The target is carbohydrate deacetylase.

Target sequence: MARPRVRLVVTADDFGYCPRRDDGIVEAFLAGAVTSVSLLVNGAATESAAELARRHSIPTGLHANLSEGRPVGPARRGASSLIGPEGFFLGKMGFREAVAAGDVALPQVREELEAQLSCFRELLGRAPTHVDGHQHVHVLPGGQTLSWA

Starting binder: MNDVEEVIRRLIRLLARRTDPEKVERVRELLEEAVENGDVEPIPGASSFDGASPAEDLSPDEPILFISISFDGVNAALITPDR

Predicted structure:
């Protein structure tokens, strides 16, 4: 009886954070140490990272980010449970505290995730190979995404 | 199997630079468990994202080892079918 297959997925997260780190991630992919990358659509180096992914044909997922930097959807206009007074996401601890307190509105989470997906499609011209969560478990419409701690 | 062994070796080398030895040991243990469960096959992505329930395609028949590497650590899980 043939042995079953075990699927191995190795993803480098935080692609798009800064150019120096993005270069290291590309090196890891080209050396065969990772099988995919996960792109921040609201990172400081998002556009250059997207170019690298296209240039090297790197399988690219979405690194959904609700805790660091700025939102890409309607929360940018302010008055959202996802952001503080300066317009930035709440940070890892601030987001966790807001979730525990029941202060995070799930429709606003869905809205922001849909906006990040749209931004991803504009940057890369295709759907992400997967979605993972920056420090969180995320659920998308009609699908499940596994993120383990 | 040469491809898998090279991927594992390169992965362990990469992890040793990014996280503490305790986390590297846990990833190594998961990789060893995956090899015991079957023939490990690296793939370019965890699942196709289409909004239709890609995780359902991953659950029934095949164990999946997910490893994600970030600036502040490594997360890994081996998902096996229930018996």
């Amino acid at each position: 009886m043939a042995r079953p297959r075990v699927r191995l997925v190795v993803t480098a997260d935080d692609f798009g954070y800064c150019p120096r780190r993005d270069d290291g991630i590309v090196e890891a992919f080209l050396a065969g140490a990772v099988t995919s990358v996960s792109l921040l659509v609201n990172g400081a180096a998002t556009e250059s990272a997207a170019e690298l992914a296209r240039r090297h044909s790197i399988p690219t997922g979405l690194h959904a980010n609700l805790s660091e930097g700025r939102p890409v959807g309607p929360a940018r206009r302010g008055a959202s449970s996802l952001i503080g007074p300066e317009g930035f996401f709440l940070g890892k601890m601030g987001f966790r505290e807001a979730v525990a307190a029941g202060d995070v509105a799930l429709p606003q989470v869905r809205e922001e995730l849909e906006a990040q997906l749209s931004c991803f499609r504009e940057l890369l011209g295709r759907a992400p190979t997967h979605v993972d969560g920056h420090q969180h478990v995320h659920v998308l419409p009609g699908g499940q995404t596994l993120s383990w701690a | 199997m040469n491809d898998v062994e090279e991927v594992i070796r390169r992965l362990i080398r990469l992890l040793a630079r990014r996280t503490d030895p305790e986390k590297v040991e846990r990833v190594r243990e998961l990789l060893e468990e995956a090899v015991e469960n079957g023939d490990v096959e690296p793939i370019p992505g965890a699942s196709s994202f289409d909004g239709a329930s890609p995780a359902e395609d991953l659950s029934p028949d095949e164990p999946i080892l997910f490893i994600s590497i970030s600036f502040d650590g490594v997360n890994a899980a081996l998902i096996t079918p229930d018996r």

None of these binders has been made or tested; all structures and binding effects are predictions.

## Trial 1: Ile67His

Binder Ile67, in strand 2, pairs its backbone with target Val9 and Thr11 and rests against Val10. Is binding better or worse with Ile67His?

Prediction: Worse, most likely. No reliable pose emerges, and the starting binder remains the running best. A polar ring probably suits Val10 poorly.

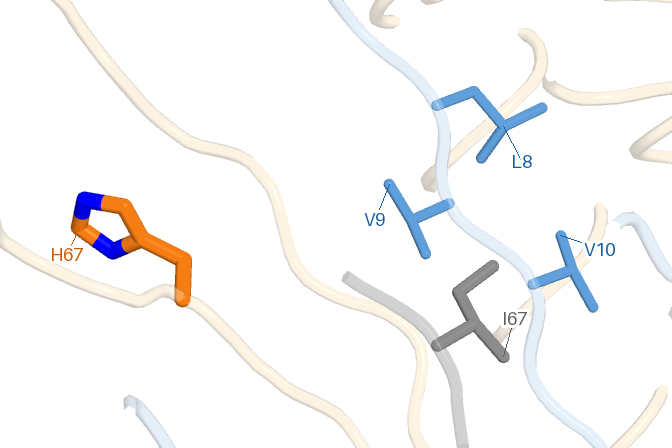
Ile67His overlaid on the earlier pose near target Leu8, Val9 and Val10, with the old side chain gray, the new one orange and target residues blue. In every panel, a dashed line is a polar contact in that particular model; the text goes by what most predictions agree on, which may be fewer bonds.

## Trial 2: Ile43Val

Binder Ile43, in a loop, touches target Arg7 and Val9 and pairs with Leu8's backbone. Does Ile43Val bind more tightly than the running best?

Prediction: Yes, and it is carried forward. Valine keeps those contacts, while a shifted pose brings binder Leu58 against target Arg7. The smaller side chain may let the chains settle together.

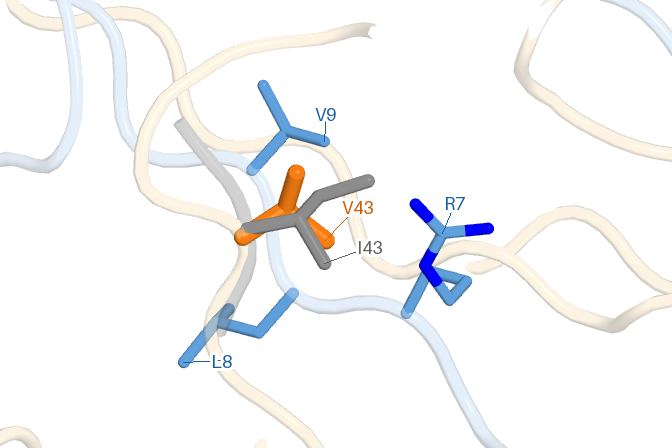
Ile43Val with target Arg7, Leu8 and Val9.

## Trial 3: Arg18Tyr + Val43Asp

Binder Arg18, in helix 1, grazes target Gly24; Val43 lies against target Arg7 and Val9. What is the expected outcome of Arg18Tyr + Val43Asp?

Prediction: Likely impaired binding, with no dependable pose. A charge beside nonpolar target Val9 may be costly, though either mutation could be responsible.

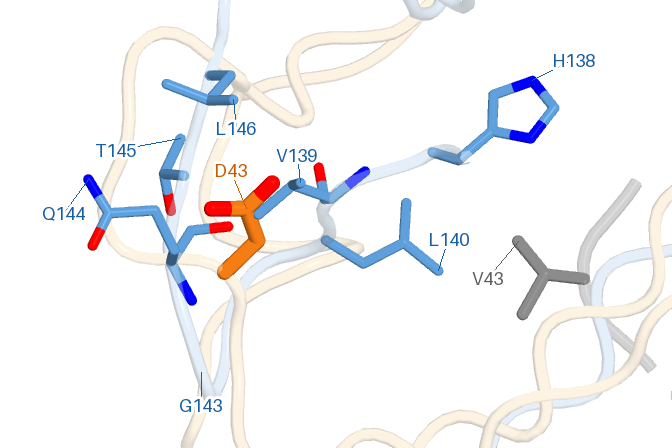
Val43Asp overlaid on the earlier pose, with target residues including His138, Val139 and Leu140.

## Trial 4: Glu36His

Binder Glu36, in helix 2, only brushes target Arg3. Does Glu36His leave binding intact?

Prediction: Yes, essentially untouched, so the running best stands. Histidine makes equally slight contact, suggesting that the negative charge contributes little.

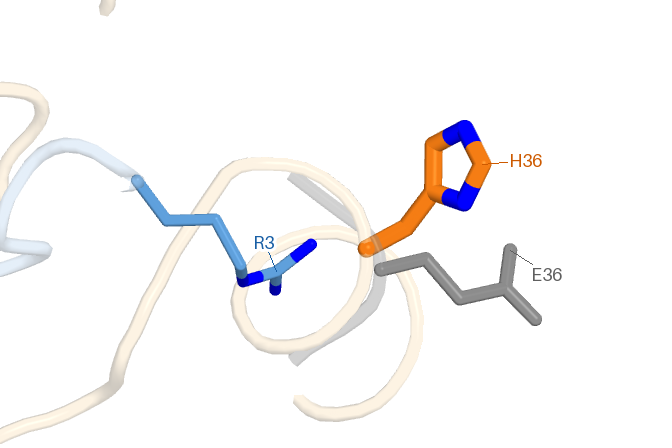
Glu36His with target Arg3.

## Trial 5: Asp39Leu + Leu65Asn

In strand 1, binder Asp39 forms a salt bridge with target Arg3 and backbone bonds with Pro4 and Val6. In strand 2, binder Leu65 pairs with target Arg7 and Val9 and touches Leu8. Does Asp39Leu + Leu65Asn help or hurt binding?

Prediction: It most likely hurts badly, and no trustworthy pose is found. Losing the charge pair, the nonpolar packing or both could explain this.

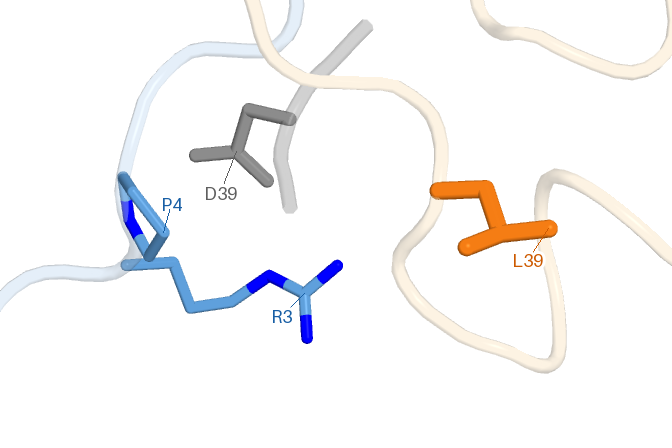
Asp39Leu overlaid on the earlier pose, with target Arg3 and Pro4.

## Trial 6: Ile64Val

Binder Ile64, in strand 2, skims target Arg7, Val9 and Leu140. Does Ile64Val tighten binding?

Prediction: Yes, and it becomes the running best. The pose shifts, and valine settles against target Arg7. Binder Phe49 now meets target Val131, and binder Ile69 meets target Val10. Valine keeps the branched shape that strands favor, and its smaller size may ease the fit.

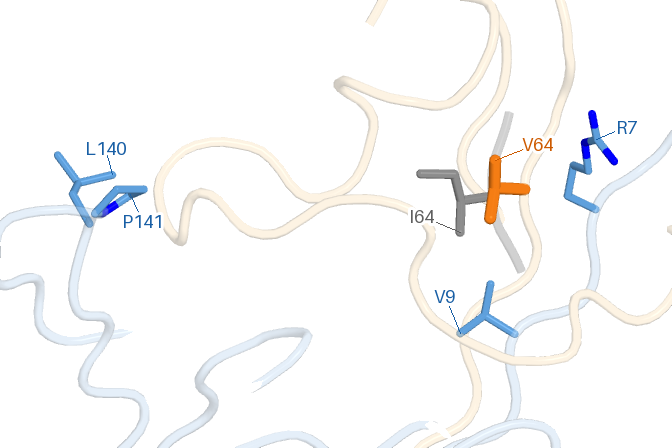
Ile64Val with target Arg7, Val9, Leu140 and Pro141.

## Trial 7: Phe49Asp + Ile67Val

Binder Phe49, in a loop, touches target Val131, and binder Ile67 covers target Val10. How should Phe49Asp + Ile67Val compare with the running best?

Prediction: Binding is likely impaired. Val67 preserves isoleucine's contacts, but Asp49 finds no lasting partner. Binder Leu58 gains target Val9, while binder Ile69 loses target Val10. Both mutations remove nonpolar surface, so either may contribute.

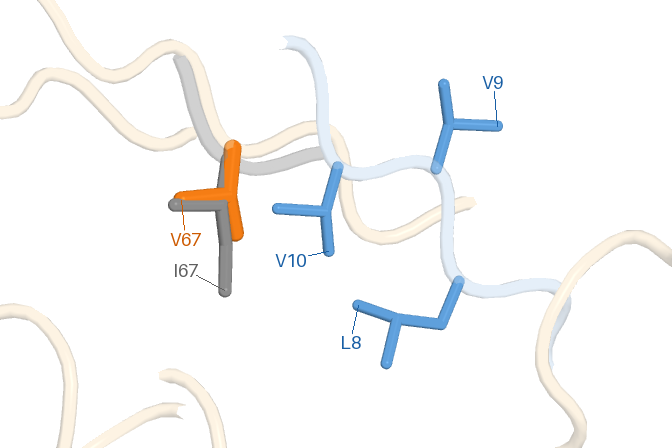
Ile67Val with target Leu8, Val9 and Val10.

## Trial 8: Leu11Glu + Leu65Phe

Binder Leu11, in helix 1, contacts target Val10, while binder Leu65 sits against target Leu8. Does binding survive Leu11Glu + Leu65Phe?

Prediction: No, it is severely impaired, with no reliable pose. Glutamate may bury a charge and phenylalanine may crowd the paired strands; their effects cannot be separated.

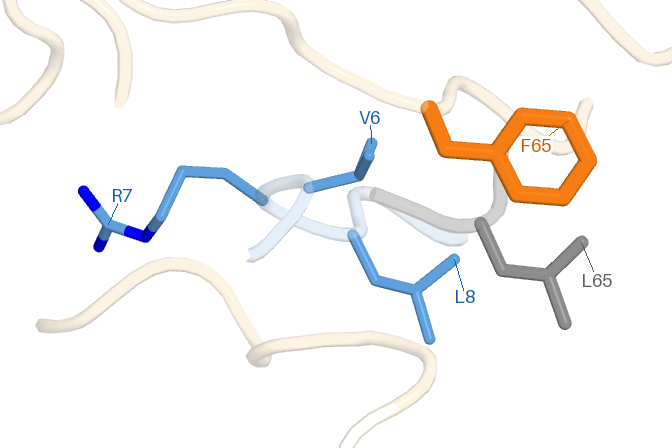
Leu65Phe with target Val6, Arg7 and Leu8.

## Trial 9: Asp61Asn + Phe71Lys

Both binder residues lie in loops. Asp61 has no stable target contact; Phe71 touches target Tyr17 and Arg21 and hydrogen-bonds through its backbone to Asp14. Is binding better or worse with Asp61Asn + Phe71Lys?

Prediction: Better, most likely, and both are kept. Lys71 retains those contacts, packs against target Asp14 and forms a salt bridge with target Glu68, while Asn61 stays unengaged. The pose shifts, and the backbones of binder Ile69 and Ser70 bond to target Arg21, although some contacts elsewhere lapse. A positive charge among acidic neighbors is a plausible cause, but it is not tested alone.

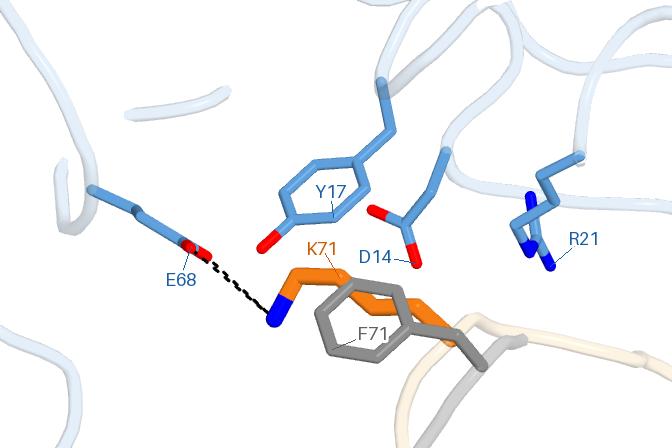
Phe71Lys with target Asp14, Tyr17, Arg21 and Glu68.

## Trial 10: Val43Gln

Binder Val43 now nestles against target Arg7, Val9 and Thr35 and pairs with Leu8. Does Val43Gln bind more tightly?

Prediction: No, binding is weaker. Glutamine holds Leu8 and Val9 but loses the packing with Arg7 and Thr35. Binder Glu41 and Glu62 also give up contacts with target Arg7. Taken with isoleucine and aspartate, this suggests a site for something compact and nonpolar.

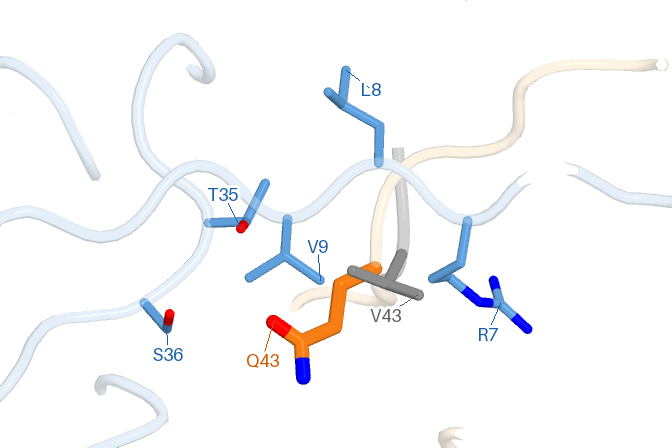
Val43Gln with target Arg7, Leu8, Val9, Thr35 and Ser36.

## Trial 11: Phe49Asp + Lys71Glu

Binder Phe49 now lies against target Pro59, Arg126 and Thr129; binder Lys71 bridges to target Glu68. What is expected of Phe49Asp + Lys71Glu?

Prediction: Likely poorer binding. Asp49 again has no steady partner. Glu71 forms a salt bridge with target Arg21 but loses Asp14, Tyr17 and Glu68, and binder Ile69 and Ser70 release target Arg21. The new bridge and added packing elsewhere apparently cannot offset the combined losses.

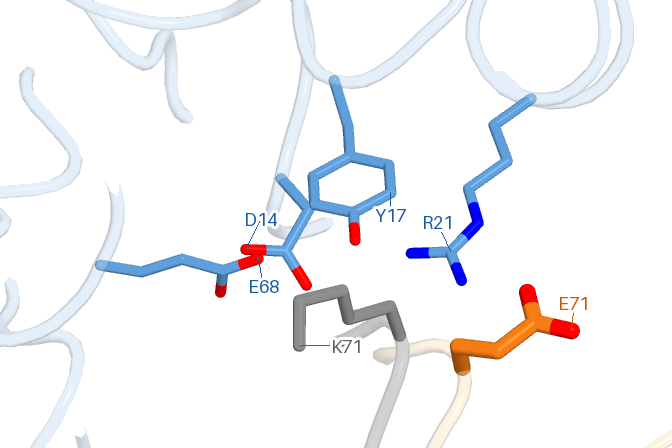
Lys71Glu with target Asp14, Tyr17, Arg21 and Glu68.

## Trial 12: Ile67Leu + Ala77Ile

Binder Ile67 still rests on target Val10, while binder Ala77, in strand 3, has no regular target contact. Does Ile67Leu + Ala77Ile leave binding intact?

Prediction: No, it greatly impairs binding, and no convincing pose appears. Every replacement of Ile67 so far accompanies a setback, hinting that its exact shape matters, though added bulk at position 77 could also disturb the fold.

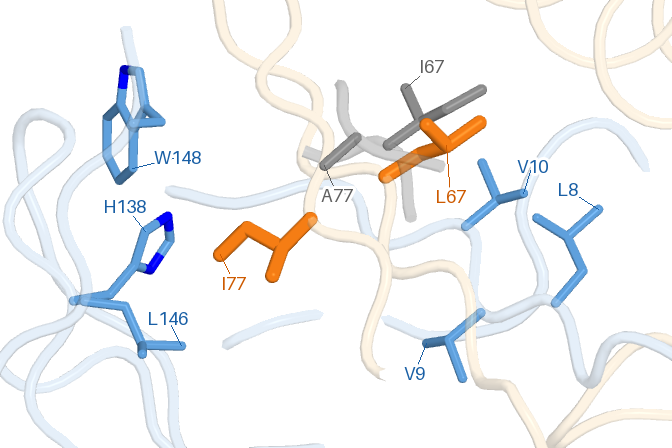
Ile67Leu + Ala77Ile with target Leu8, Val9, Val10, His138, Leu146 and Trp148.

## Trial 13: Arg18Tyr + Gly45Ala

Binder Arg18 now makes no steady target contact, and binder Gly45, in a loop, grazes target Phe29, Thr35 and Pro59. Does Arg18Tyr + Gly45Ala help or hurt binding?

Prediction: It most likely helps, and both are carried forward. Ala45 touches target His130 and bonds through its backbone to Ser36; Tyr18 only brushes target Arg21 and Ile25. In the shifted pose, binder Leu14 reaches target Ala28 and binder Leu31 reaches target Leu8, while some contacts with target Arg7 and Val9 fade. Alanine may steady the loop, though the credit cannot be divided. Tyr18's acceptance here points to Val43Asp as the problem in trial 3.

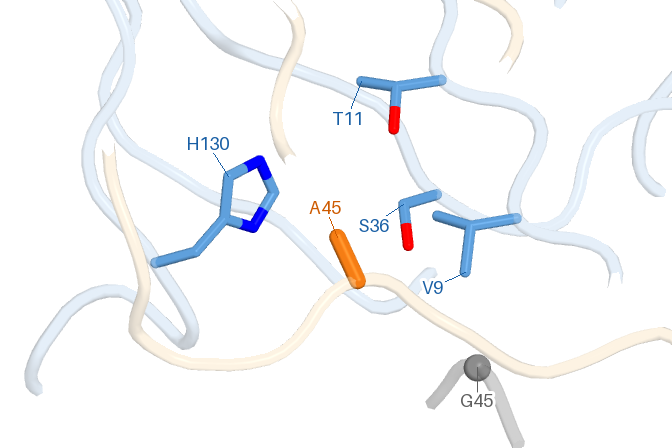
Gly45Ala, with the old binder overlaid on the new pose, near target Val9, Thr11, Ser36 and His130.

## Trial 14: Leu14Tyr + Tyr18Phe

In helix 1, binder Leu14 contacts target Ala28, and binder Tyr18 skims target Arg21 and Ile25. Does Leu14Tyr + Tyr18Phe bind more tightly?

Prediction: No, binding is essentially unchanged, and neither is kept. Tyr14 touches target Ala28 and Val34, while Phe18 has no lasting contact. This edge seems to have room for a ring without rewarding it.

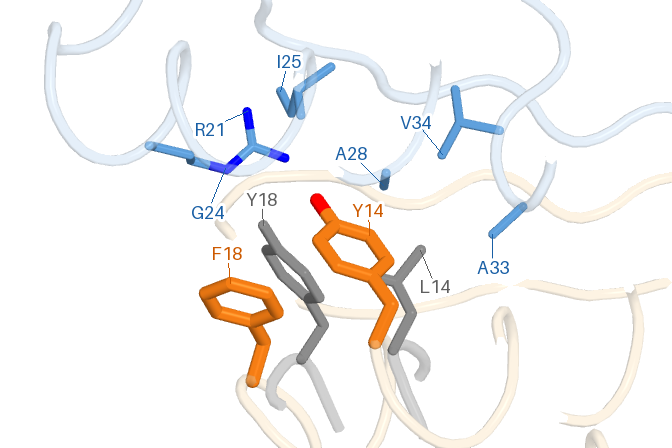
Leu14Tyr + Tyr18Phe with target Arg21, Gly24, Ile25, Ala28, Ala33 and Val34.

## Trial 15: Glu36Pro + Phe66Leu

Binder Glu36 lightly touches target Arg3, and binder Phe66, in strand 2, covers target Val9. How should Glu36Pro + Phe66Leu fare?

Prediction: Binding is likely much impaired. Leu66 still meets target Val9, but Pro36 touches nothing steadily. Binder Val35 and Gly38 lose their backbone bonds to target Arg3, and binder Arg10 loses packing with target Ala31. Since histidine is tolerated at 36, proline's distortion of the helix is a likely cause, though the smaller Leu66 may contribute.

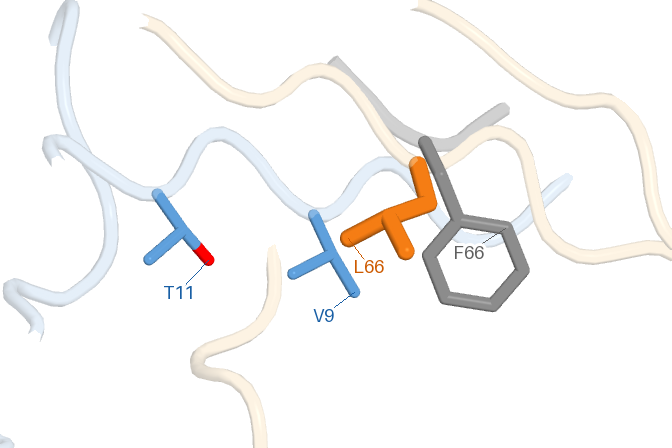
Phe66Leu with target Val9 and Thr11.

## Trial 16: Glu29Arg

Binder Glu29, in helix 2, has no persistent target contact. Does Glu29Arg leave binding intact?

Prediction: Yes, essentially untouched, and the running best stays. Arginine finds no partner either, probably because the position is away from the interface.

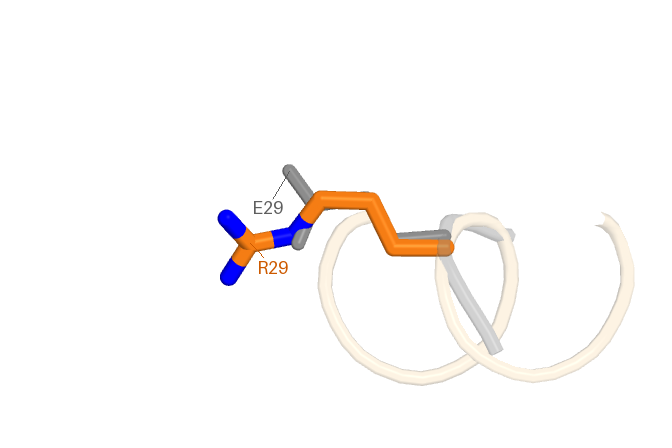
Glu29Arg, with no target residue near enough to draw.

## Trial 17: Pro44Lys + Glu62Arg

Binder Pro44, in a loop, rests on target Pro59. Binder Glu62, in strand 2, forms salt bridges with target Arg5 and Arg7. Is binding better or worse with Pro44Lys + Glu62Arg?

Prediction: Much worse, most likely, with no dependable pose. Arg62 would face like charges, and losing proline may also loosen the loop.

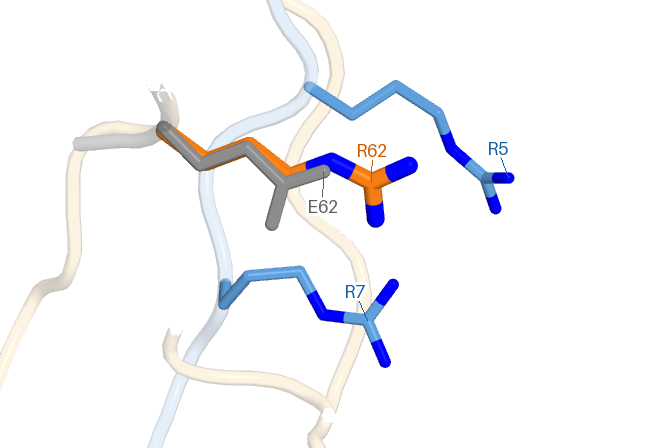
Glu62Arg with target Arg5 and Arg7.

## Trial 18: Asn2Phe + Pro63Gln

Binder Asn2, near the chain's start, has no steady target contact. Binder Pro63, in strand 2, touches target Val6 and pairs with Arg7's backbone. Does Asn2Phe + Pro63Gln bind more tightly?

Prediction: Yes, and both are kept. Phe2 lies against target Ala31 and Gly32. Gln63 touches target Pro4 and pairs with both Arg5 and Arg7, while binder Glu41 switches its salt bridge from target Arg5 to Arg7. Unlike proline, glutamine has a backbone NH to extend the strand pairing; this, the new ring or both may explain the gain.

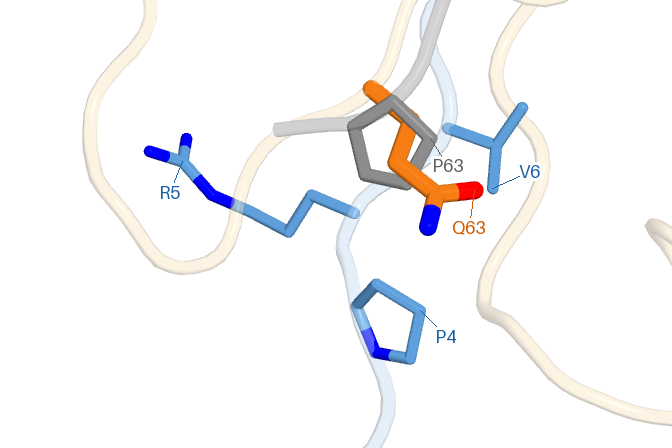
Pro63Gln with target Pro4, Arg5 and Val6.

## What the target wants

The best design overall carries Asn2Phe + Arg18Tyr + Ile43Val + Gly45Ala + Asp61Asn + Pro63Gln + Ile64Val + Phe71Lys. It is predicted to bind far better than the starting binder, with a confidently modelled interface.

Final binder: MFDVEEVIRRLIRLLARYTDPEKVERVRELLEEAVENGDVEPVPAASSFDGASPAEDLSPNEQVLFISISKDGVNAALITPDR

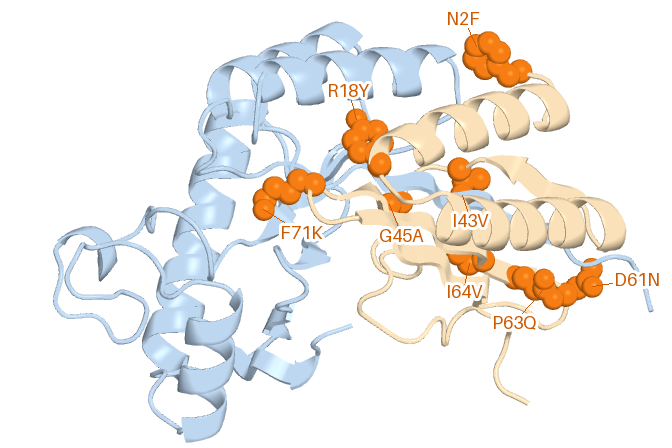
The final complex, with the target pale blue, the binder pale orange and side chains that differ from the start as orange spheres.

The predictions favor a binder that pairs backbones with the target from Pro4 to Asp13, using binder positions 39 to 43 on one side and 61 to 69 on the other. Nonpolar binder side chains cover this stretch: Val40 and Leu65 meet target Leu8, Phe66 meets target Val9, and Leu11 and Ile67 meet target Val10. Compact valine is preferred at binder positions 43 and 64.

Around that core, the models favor acidic binder residues at 39, 41 and 62, facing target Arg3 and Arg7, and lysine at 71, facing target Asp14 and Glu68. Binder Phe2, Ala45 and Gln63 add contacts, though each arrives with another mutation. Binder positions 29 and 36 tolerate arginine and histidine, respectively.

The predictions argue against polar replacements at binder positions 43 and 67. On the less certain evidence of paired mutations, they also discourage replacing Leu11, Asp39, Phe49 or Leu65, reversing the charge at 62 or 71, and putting proline at 36.